# Nanobody replacements against an ArnR1-like winged helix-turn-helix domain

The site on this ArnR1-like winged helix-turn-helix domain, from Candidatus Thermoplasmatota, posed a problem of mixed chemistry. Aromatic and aliphatic side chains lay along a largely helical surface, interspersed with acidic and basic ones. A binder had to cover the nonpolar groups while leaving the charges either paired or exposed to water.

Target sequence: MKKKRSKSRVVFDVLSIIAQEDKCTVSIILRRANVSYSVFKEIEENLKKKNLIEVKTNGGKSIYKITKDGKEFLKEWRKFKRLMELYGLEP

Starting nanobody (VHH): QVQLQESGGGLVQAGGSLRLSCAASGTTFRKYIYGWYRQAPGKERELVAGIIQLGVAAYADSVKSRFTISRDNAKNTVYLQMNSLKPEDTAVYYCAAWTLNSDRPAYWGQGTQVTVSS

Here is the predicted structure of the unmutated complex.
């Protein structure tokens, strides 16, 4: 049975896109992360709750920014992936 | 720095379950990557599970689906739930922590024995 991206990998992709884009909108995230709006809303709620992103809404348009904690999480995740590969534990 | 203390080991019959705990004390629980290693008699110590802050985990193939690593950031504790235990899971289990800048754990617990009888 072929497996789609894990939920964790989708979260990582979304957060990475927010970190990369200068003016990150919902449409950019949906397109680049290849996620549905409903899946994104779950991820957004979690990321905001954990203070990994900030959202500014102006005139009905939301702009997403990564926080300092979000940058630290991405750094932690990249390190974790490398460590697991070194020890032979595959994602 | 952090100090790690394991608990929850013991003797259990094959097919049974145990939950190991790793209590972390010190200044910064949240900054570390945590894992569980095990060392069976006559074998090299092996990493069986690792976890980061948001609960992303990885497992060795030998324990996948049977073991679950988790962490409670409010209690500064890492857990290993071990289900469907087999005699080959018999080992000393160690909690370990990495800093972000090293490939080897910087901190280790003293270990807790798990013995699975047939």
């Amino acid at each position: 049975m072929k497996k789609k991206r894990s939920k964790s990998r989708v979260v990582f992709d979304v957060l990475s896109i927010i970190a990369q884009e200068d003016k990150c909108t919902v449409s950019i995230i949906l397109r680049r992360a290849n996620v549905s709006y409903s899946v994104f809303k779950e991820i957004e709620e979690n990321l905001k709750k954990k203070n990994l992103i900030e959202v500014k809404t102006n005139g009905g348009k939301s702009i997403y920014k990564i926080t300092k904690d979000g940058k630290e999480f991405l750094k932690e995740w990249r390190k974790f992936k490398r460590l697991m590969e070194l020890y032979g534990l595959e994602p | 720095q952090v100090q790690l203390q394991e608990s929850g080991g013991g003797l259990v019959q094959a097919g049974g379950s145990l939950r190991l705990s790793c209590a972390a004390s010190g200044t910064t629980f949240r900054k570390y990557i945590y894992g569980w290693y095990r060392q069976a008699p006559g074998k090299e110590r092996e990493l069986v599970a690792g976890i980061i802050q948001l609960g992303v985990a990885a497992y060795a193939d030998s324990v996948k689906s049977r073991f679950t690593i988790s962490r409670d950031n409010a209690k500064n504790t890492v857990y290993l739930q071990m289900n469907s235990l087999k005699p080959e899971d018999t080992a000393v289990y160690y909690c370990a922590a990495w800093t972000l800048n090293s490939d080897r754990p910087a901190y280790w617990g003293q270990g807790t024995q798990v013995t699975v009888s047939s």

All structures and binding outcomes here were computational estimates, and none was measured. Numbering is sequential along each chain and follows no antibody scheme.

In the starting model, the binder's CDR2 covered target F73, W77 and F80, while its CDR3 and framework met the region around target Y87. Each variant was built on the running best and compared with it.

## S102D

Predicted affinity was essentially unchanged by S102D in CDR3. Both serine and aspartate made a backbone hydrogen bond to target K79, and the new carboxylate formed no salt bridge. A main-chain contact probably depended little on the side chain. The starting design remained the running best.

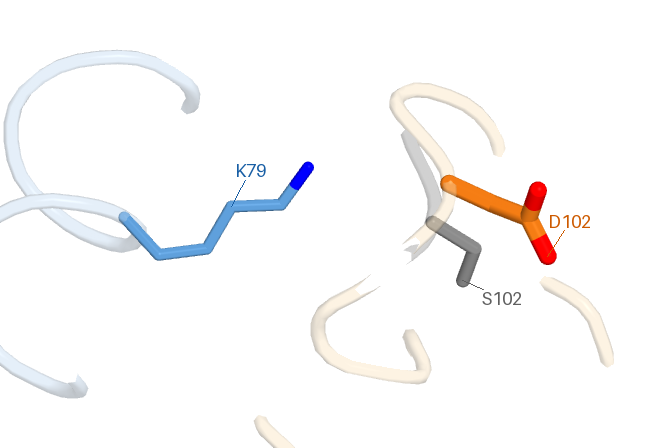
Binder S102D beside target K79, with the old side chain gray, the new one orange and target residues blue. The close-ups each come from a single predicted structure, whose polar contacts are dashed; the description keeps to bonds found in a majority of the models.

## I33Y, V56L and L100E

The variant combining I33Y, V56L and L100E ranked lower and was dropped. Binder I33 (CDR1) and L100 (CDR3) had rested against target E76 and K79, and binder V56 (CDR2) against target S8, W77 and F80. No reliable pose emerged. Added bulk or an acid near target E76 may have interfered, but neither was tested alone.

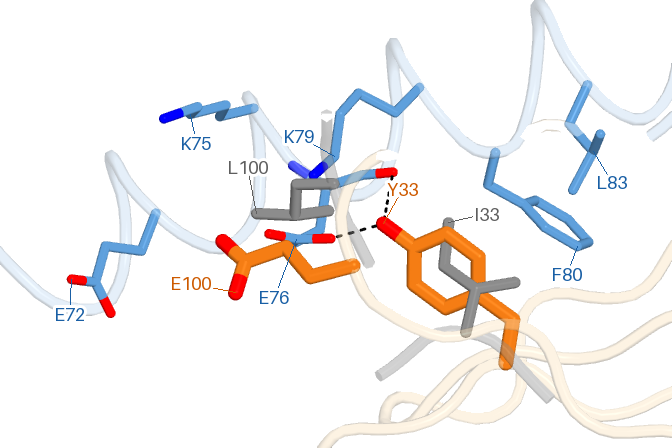
Binder I33Y and L100E near target E76, K79 and F80.

## Y32M, V56L and W98R

Together, Y32M, V56L and W98R were disfavored by the calculation and discarded. In CDR1, binder Y32 had only grazed target E76, and methionine found no steady partner. Binder L56 added contact with target F73. In CDR3, R98 kept tryptophan's contact with target L83 but lost Y87, which also lost its hydrogen bond to binder Y37. Poorer engagement of that tyrosine was one possible cause.

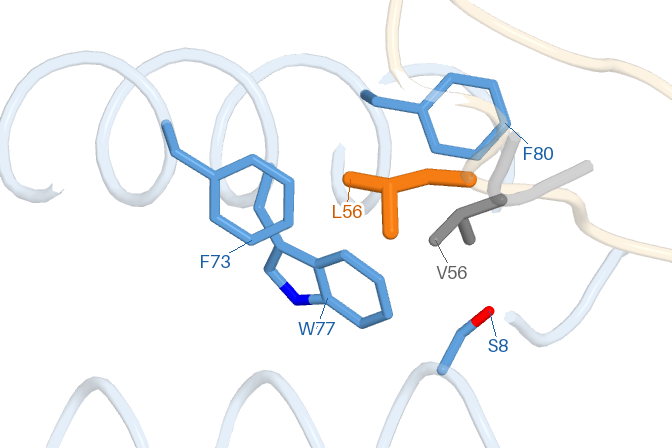
Binder V56L among target S8, F73, W77 and F80.

## L54N

L54N, in CDR2, decreased predicted affinity. Leucine had lain against target K50, L52 and F73, whereas asparagine reached only F73. Binder I52 also lost target F73, and binder Q53 lost its backbone hydrogen bond to target E76. A polar amide probably suited this largely nonpolar patch less well, and leucine was retained.

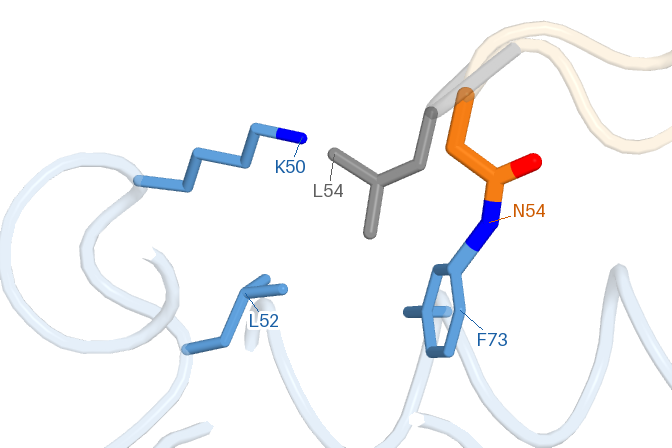
Binder L54N with target K50, L52 and F73.

## I33R, L54R and W98L

With I33R, L54R and W98L, the nanobody was predicted to bind much more weakly, and the set was rejected. Its placement was too uncertain to assign contacts. The arginines replaced nonpolar residues beside target K79 and K50, so repulsion was plausible, although removing the binder's ring beside target Y87 could also have mattered.

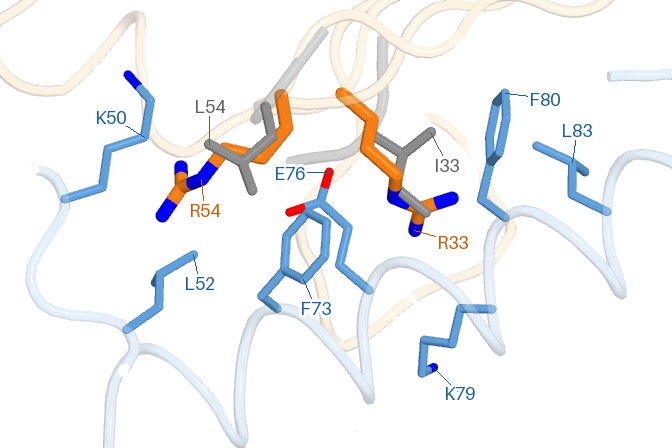
Binder L54R and I33R near target K50, F73, K79 and F80.

## G50N

G50N, in CDR2, ranked about level with the running best and was not adopted. Glycine had scarcely reached target F80 and M84, while asparagine settled against F80 and L89. Binder Y59 gained a main-chain hydrogen bond to target E90, but binder L47 lost target M84 and binder W98 lost target Y87. The gains and losses may have cancelled.

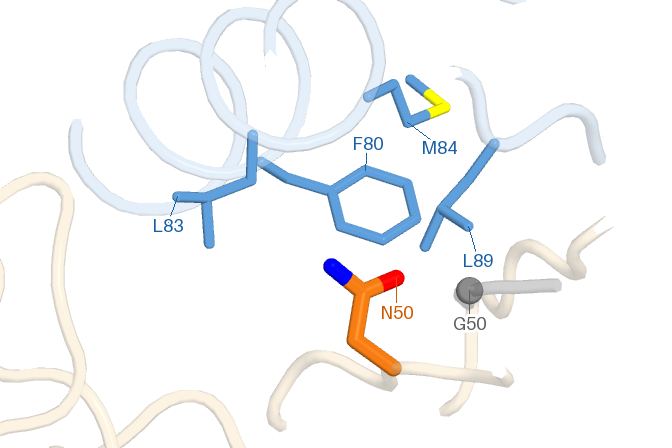
Binder G50N with target F80, L83, M84 and L89.

## Q53S

Predicted affinity increased with Q53S in CDR2. Serine kept the backbone hydrogen bond to target E76 and added a side-chain one. A short hydroxyl group can meet a carboxylate with less loss of freedom than glutamine, which may have outweighed the loss of contact between binder A58 and target L89. This variant became the running best.

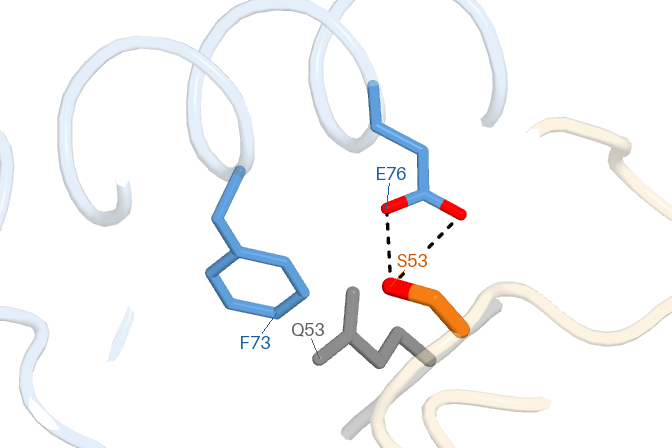
Binder Q53S beside target F73 and E76.

## A58F

A58F, in CDR2, was far inferior by the score and yielded no dependable pose. Alanine had fitted against target F80, M84 and P91, where there was probably too little room for a phenyl ring, however suitable its nonpolar chemistry. Alanine stayed.

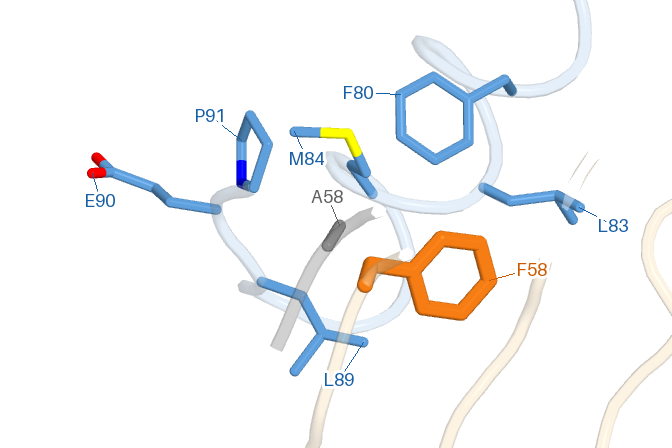
Binder A58F among target F80, M84, L89 and P91.

## I52T

I52T, also in CDR2, ranked lower and was not kept. Isoleucine had touched target F73, E76, W77 and F80, while threonine held only E76 and F80. A salt bridge regained between binder D103 and target R82 did not rescue it. Reduced aromatic coverage may have mattered in this particular loop, though the contacts alone could not establish that.

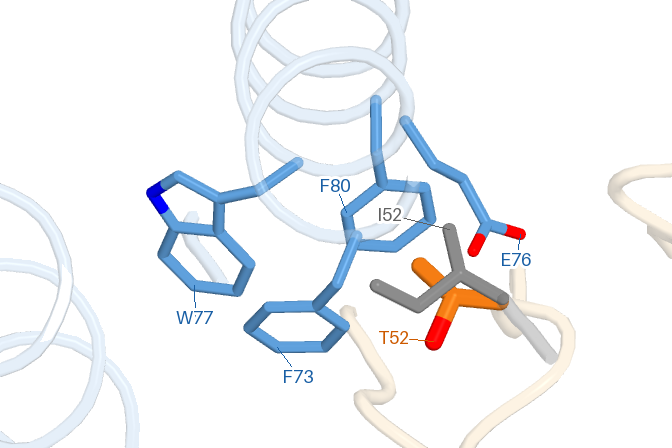
Binder I52T facing target F73, E76, W77 and F80.

## Y34F, I52M and W98F

The calculation was about indifferent to the combination of Y34F, I52M and W98F, so the running best stood. Binder position 34 had no steady target contact in either form. Binder M52 preserved isoleucine's partners, and binder F98 still met target L83 and Y87. These conservative replacements seemed to present much the same nonpolar surface.

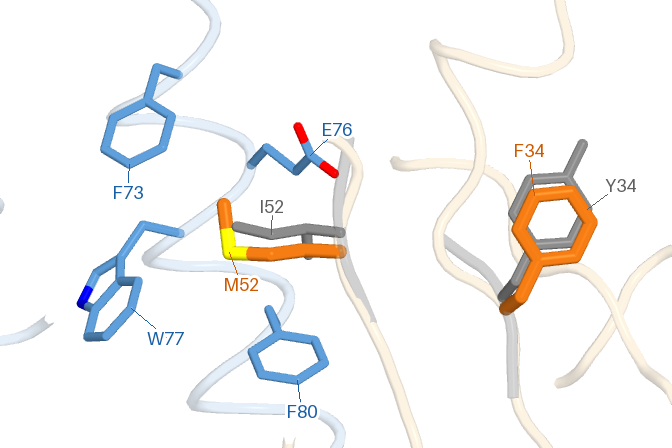
Binder I52M and Y34F, with target F73, E76, W77 and F80.

## Y32V, I52R and A58Y

Combining Y32V, I52R and A58Y sharply decreased predicted affinity, and none was kept. No convincing complex formed. Binder Y32 had been peripheral, but arginine put a charge where isoleucine had met the target's aromatic rings. Tyrosine at binder position 58 may have repeated the crowding inferred for A58F.

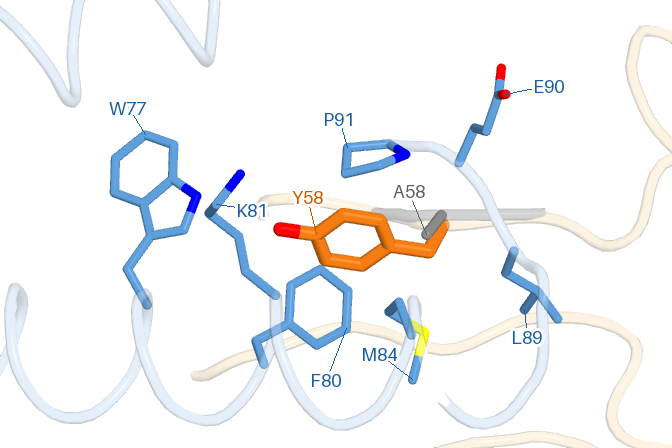
Binder A58Y near target F80, M84 and P91, with the variant overlaid on the earlier design's pose.

## G50T, I52N and S53H

The CDR2 variant carrying G50T, I52N and S53H was superior by the score and became the running best. Binder T50 lay against target F80 and M84, which glycine had only brushed. Binder N52 kept only target F80, and binder H53 rested on target E76 without serine's hydrogen bonds.

The neighbors adjusted too: binder L54 gained target E76, V56 gained target F73, and A58 regained target L89, while binder Y37 lost its hydrogen bond to target Y87. The loop may have seated better as a whole, making broad contact from position 52 unnecessary. No single replacement could be credited.

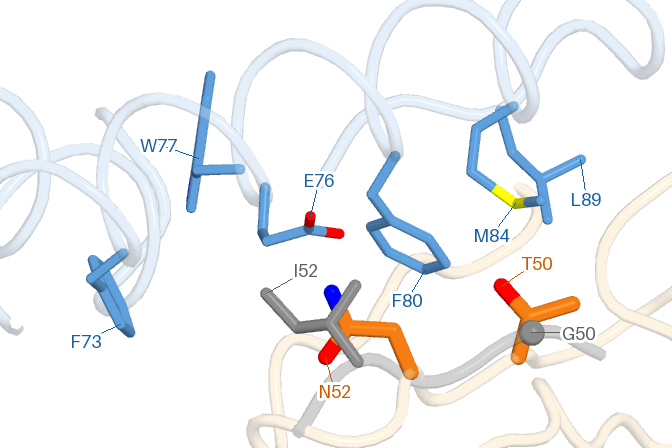
Binder I52N and G50T with target F73, E76, W77, F80 and M84.

## T50F, L54W and W98H

T50F, L54W and W98H together ranked far lower and were set aside. Binder F50 spread across target F80, L83, Y87 and L89 but left M84, and binder W54 merely kept leucine's partners. Binder H98 touched target L83, giving up tryptophan's packing and hydrogen bond with Y87. Binder D103 lost its backbone bond to that tyrosine too, suggesting that disruption there contributed.

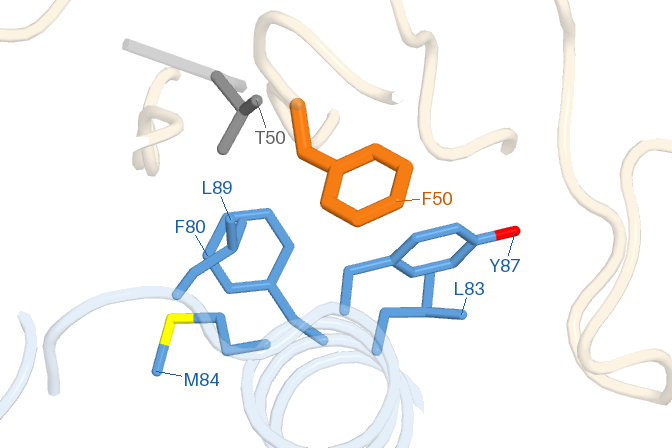
Binder T50F among target F80, L83, M84, Y87 and L89.

## I51Q, N52K and A57I

The CDR2 replacements I51Q, N52K and A57I were strongly disfavored as a group and were not carried forward. The model could not place this variant reliably. Binder I51 and A57 had made only glancing contacts, whereas N52 had sat on target F80. A lysine charge beside that ring, or a distorted loop, might have been responsible.

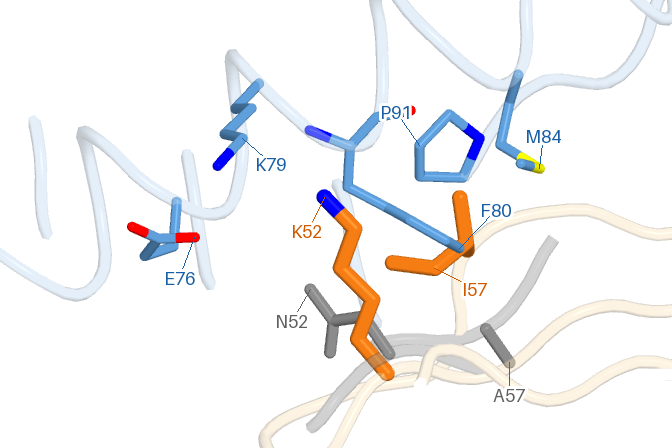
Binder N52K and A57I near target K79, F80 and P91, with the variant overlaid on the earlier design's pose.

## N52M

The N52M variant was predicted to bind more weakly, so asparagine stayed. Methionine extended contact from target F80 to F73, E76 and W77. However, binder T50 lost target M84, binder L54 lost target E76, and binder W98 lost its hydrogen bond to target Y87. Methionine had appeared tolerable alongside G50 and S53, so the best residue here probably depended on its neighbors.

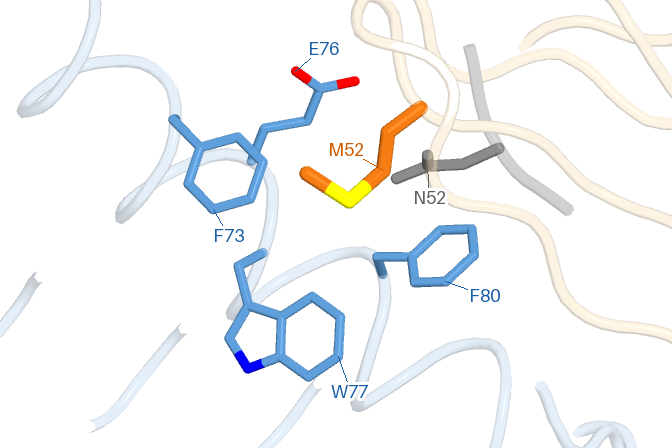
Binder N52M facing target F73, E76, W77 and F80.

## A57W

A57W caused a large decrease in predicted affinity and was rejected. Alanine had skimmed target F80, E90 and P91, and tryptophan only skimmed F80 and P91. Binder V56 lost target F73, while binder W98 gained target L83. These modest shifts did not explain the size of the drop.

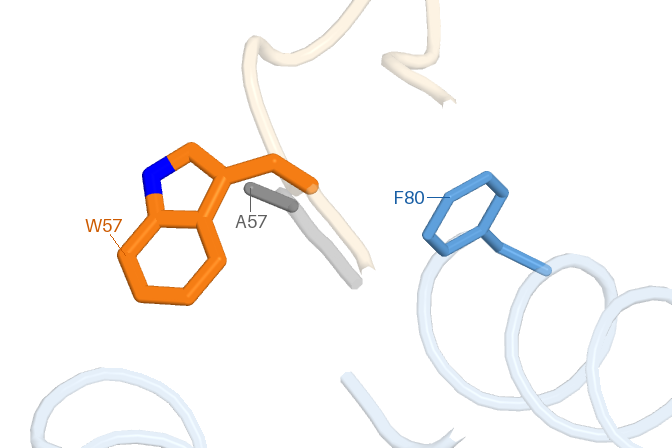
Binder A57W beside target F80.

## The resulting design

The best design overall carried G50T, I52N and Q53H, the last reached by way of serine. It ranked far higher than the starting nanobody, although its predicted interface was only moderately confident.

Final sequence: QVQLQESGGGLVQAGGSLRLSCAASGTTFRKYIYGWYRQAPGKERELVATINHLGVAAYADSVKSRFTISRDNAKNTVYLQMNSLKPEDTAVYYCAAWTLNSDRPAYWGQGTQVTVSS

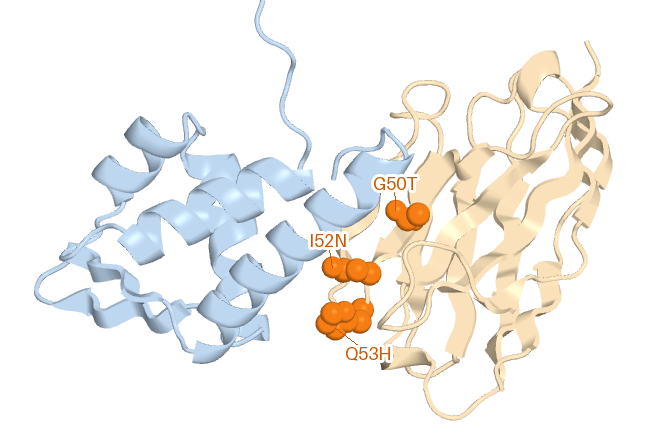
The whole final complex, with the target pale blue, the binder pale orange and side chains that differ from the start as orange spheres.

## What the predictions favored for this target

Target F80 was the center of the modelled interface, surrounded by binder I33, T50, N52, V56 and A58. The predictions favored compact side chains there, with threonine 50, asparagine 52 and histidine 53 supported only as a set. Nonpolar binder L54 and V56 covered target F73, with V56 also reaching W77, while binder H53 and L54 met target E76.

Target Y87 formed the other anchor, held by binder L47, W98 and the backbone of D103. A large aromatic residue appeared suitable at binder position 98, where phenylalanine was tolerated in one combination. Binder K64 remained near the like charge of target K3, an untested liability.

The calculations argued against large rings at binder positions 57 and 58 and against asparagine at 54. Variants with arginine or lysine at 33, 52, 54 or 98 also ranked lower, though always with other replacements present. Overall, the predictions favored a well-fitted CDR2 and an engaged target Y87 over extending any one side chain's reach.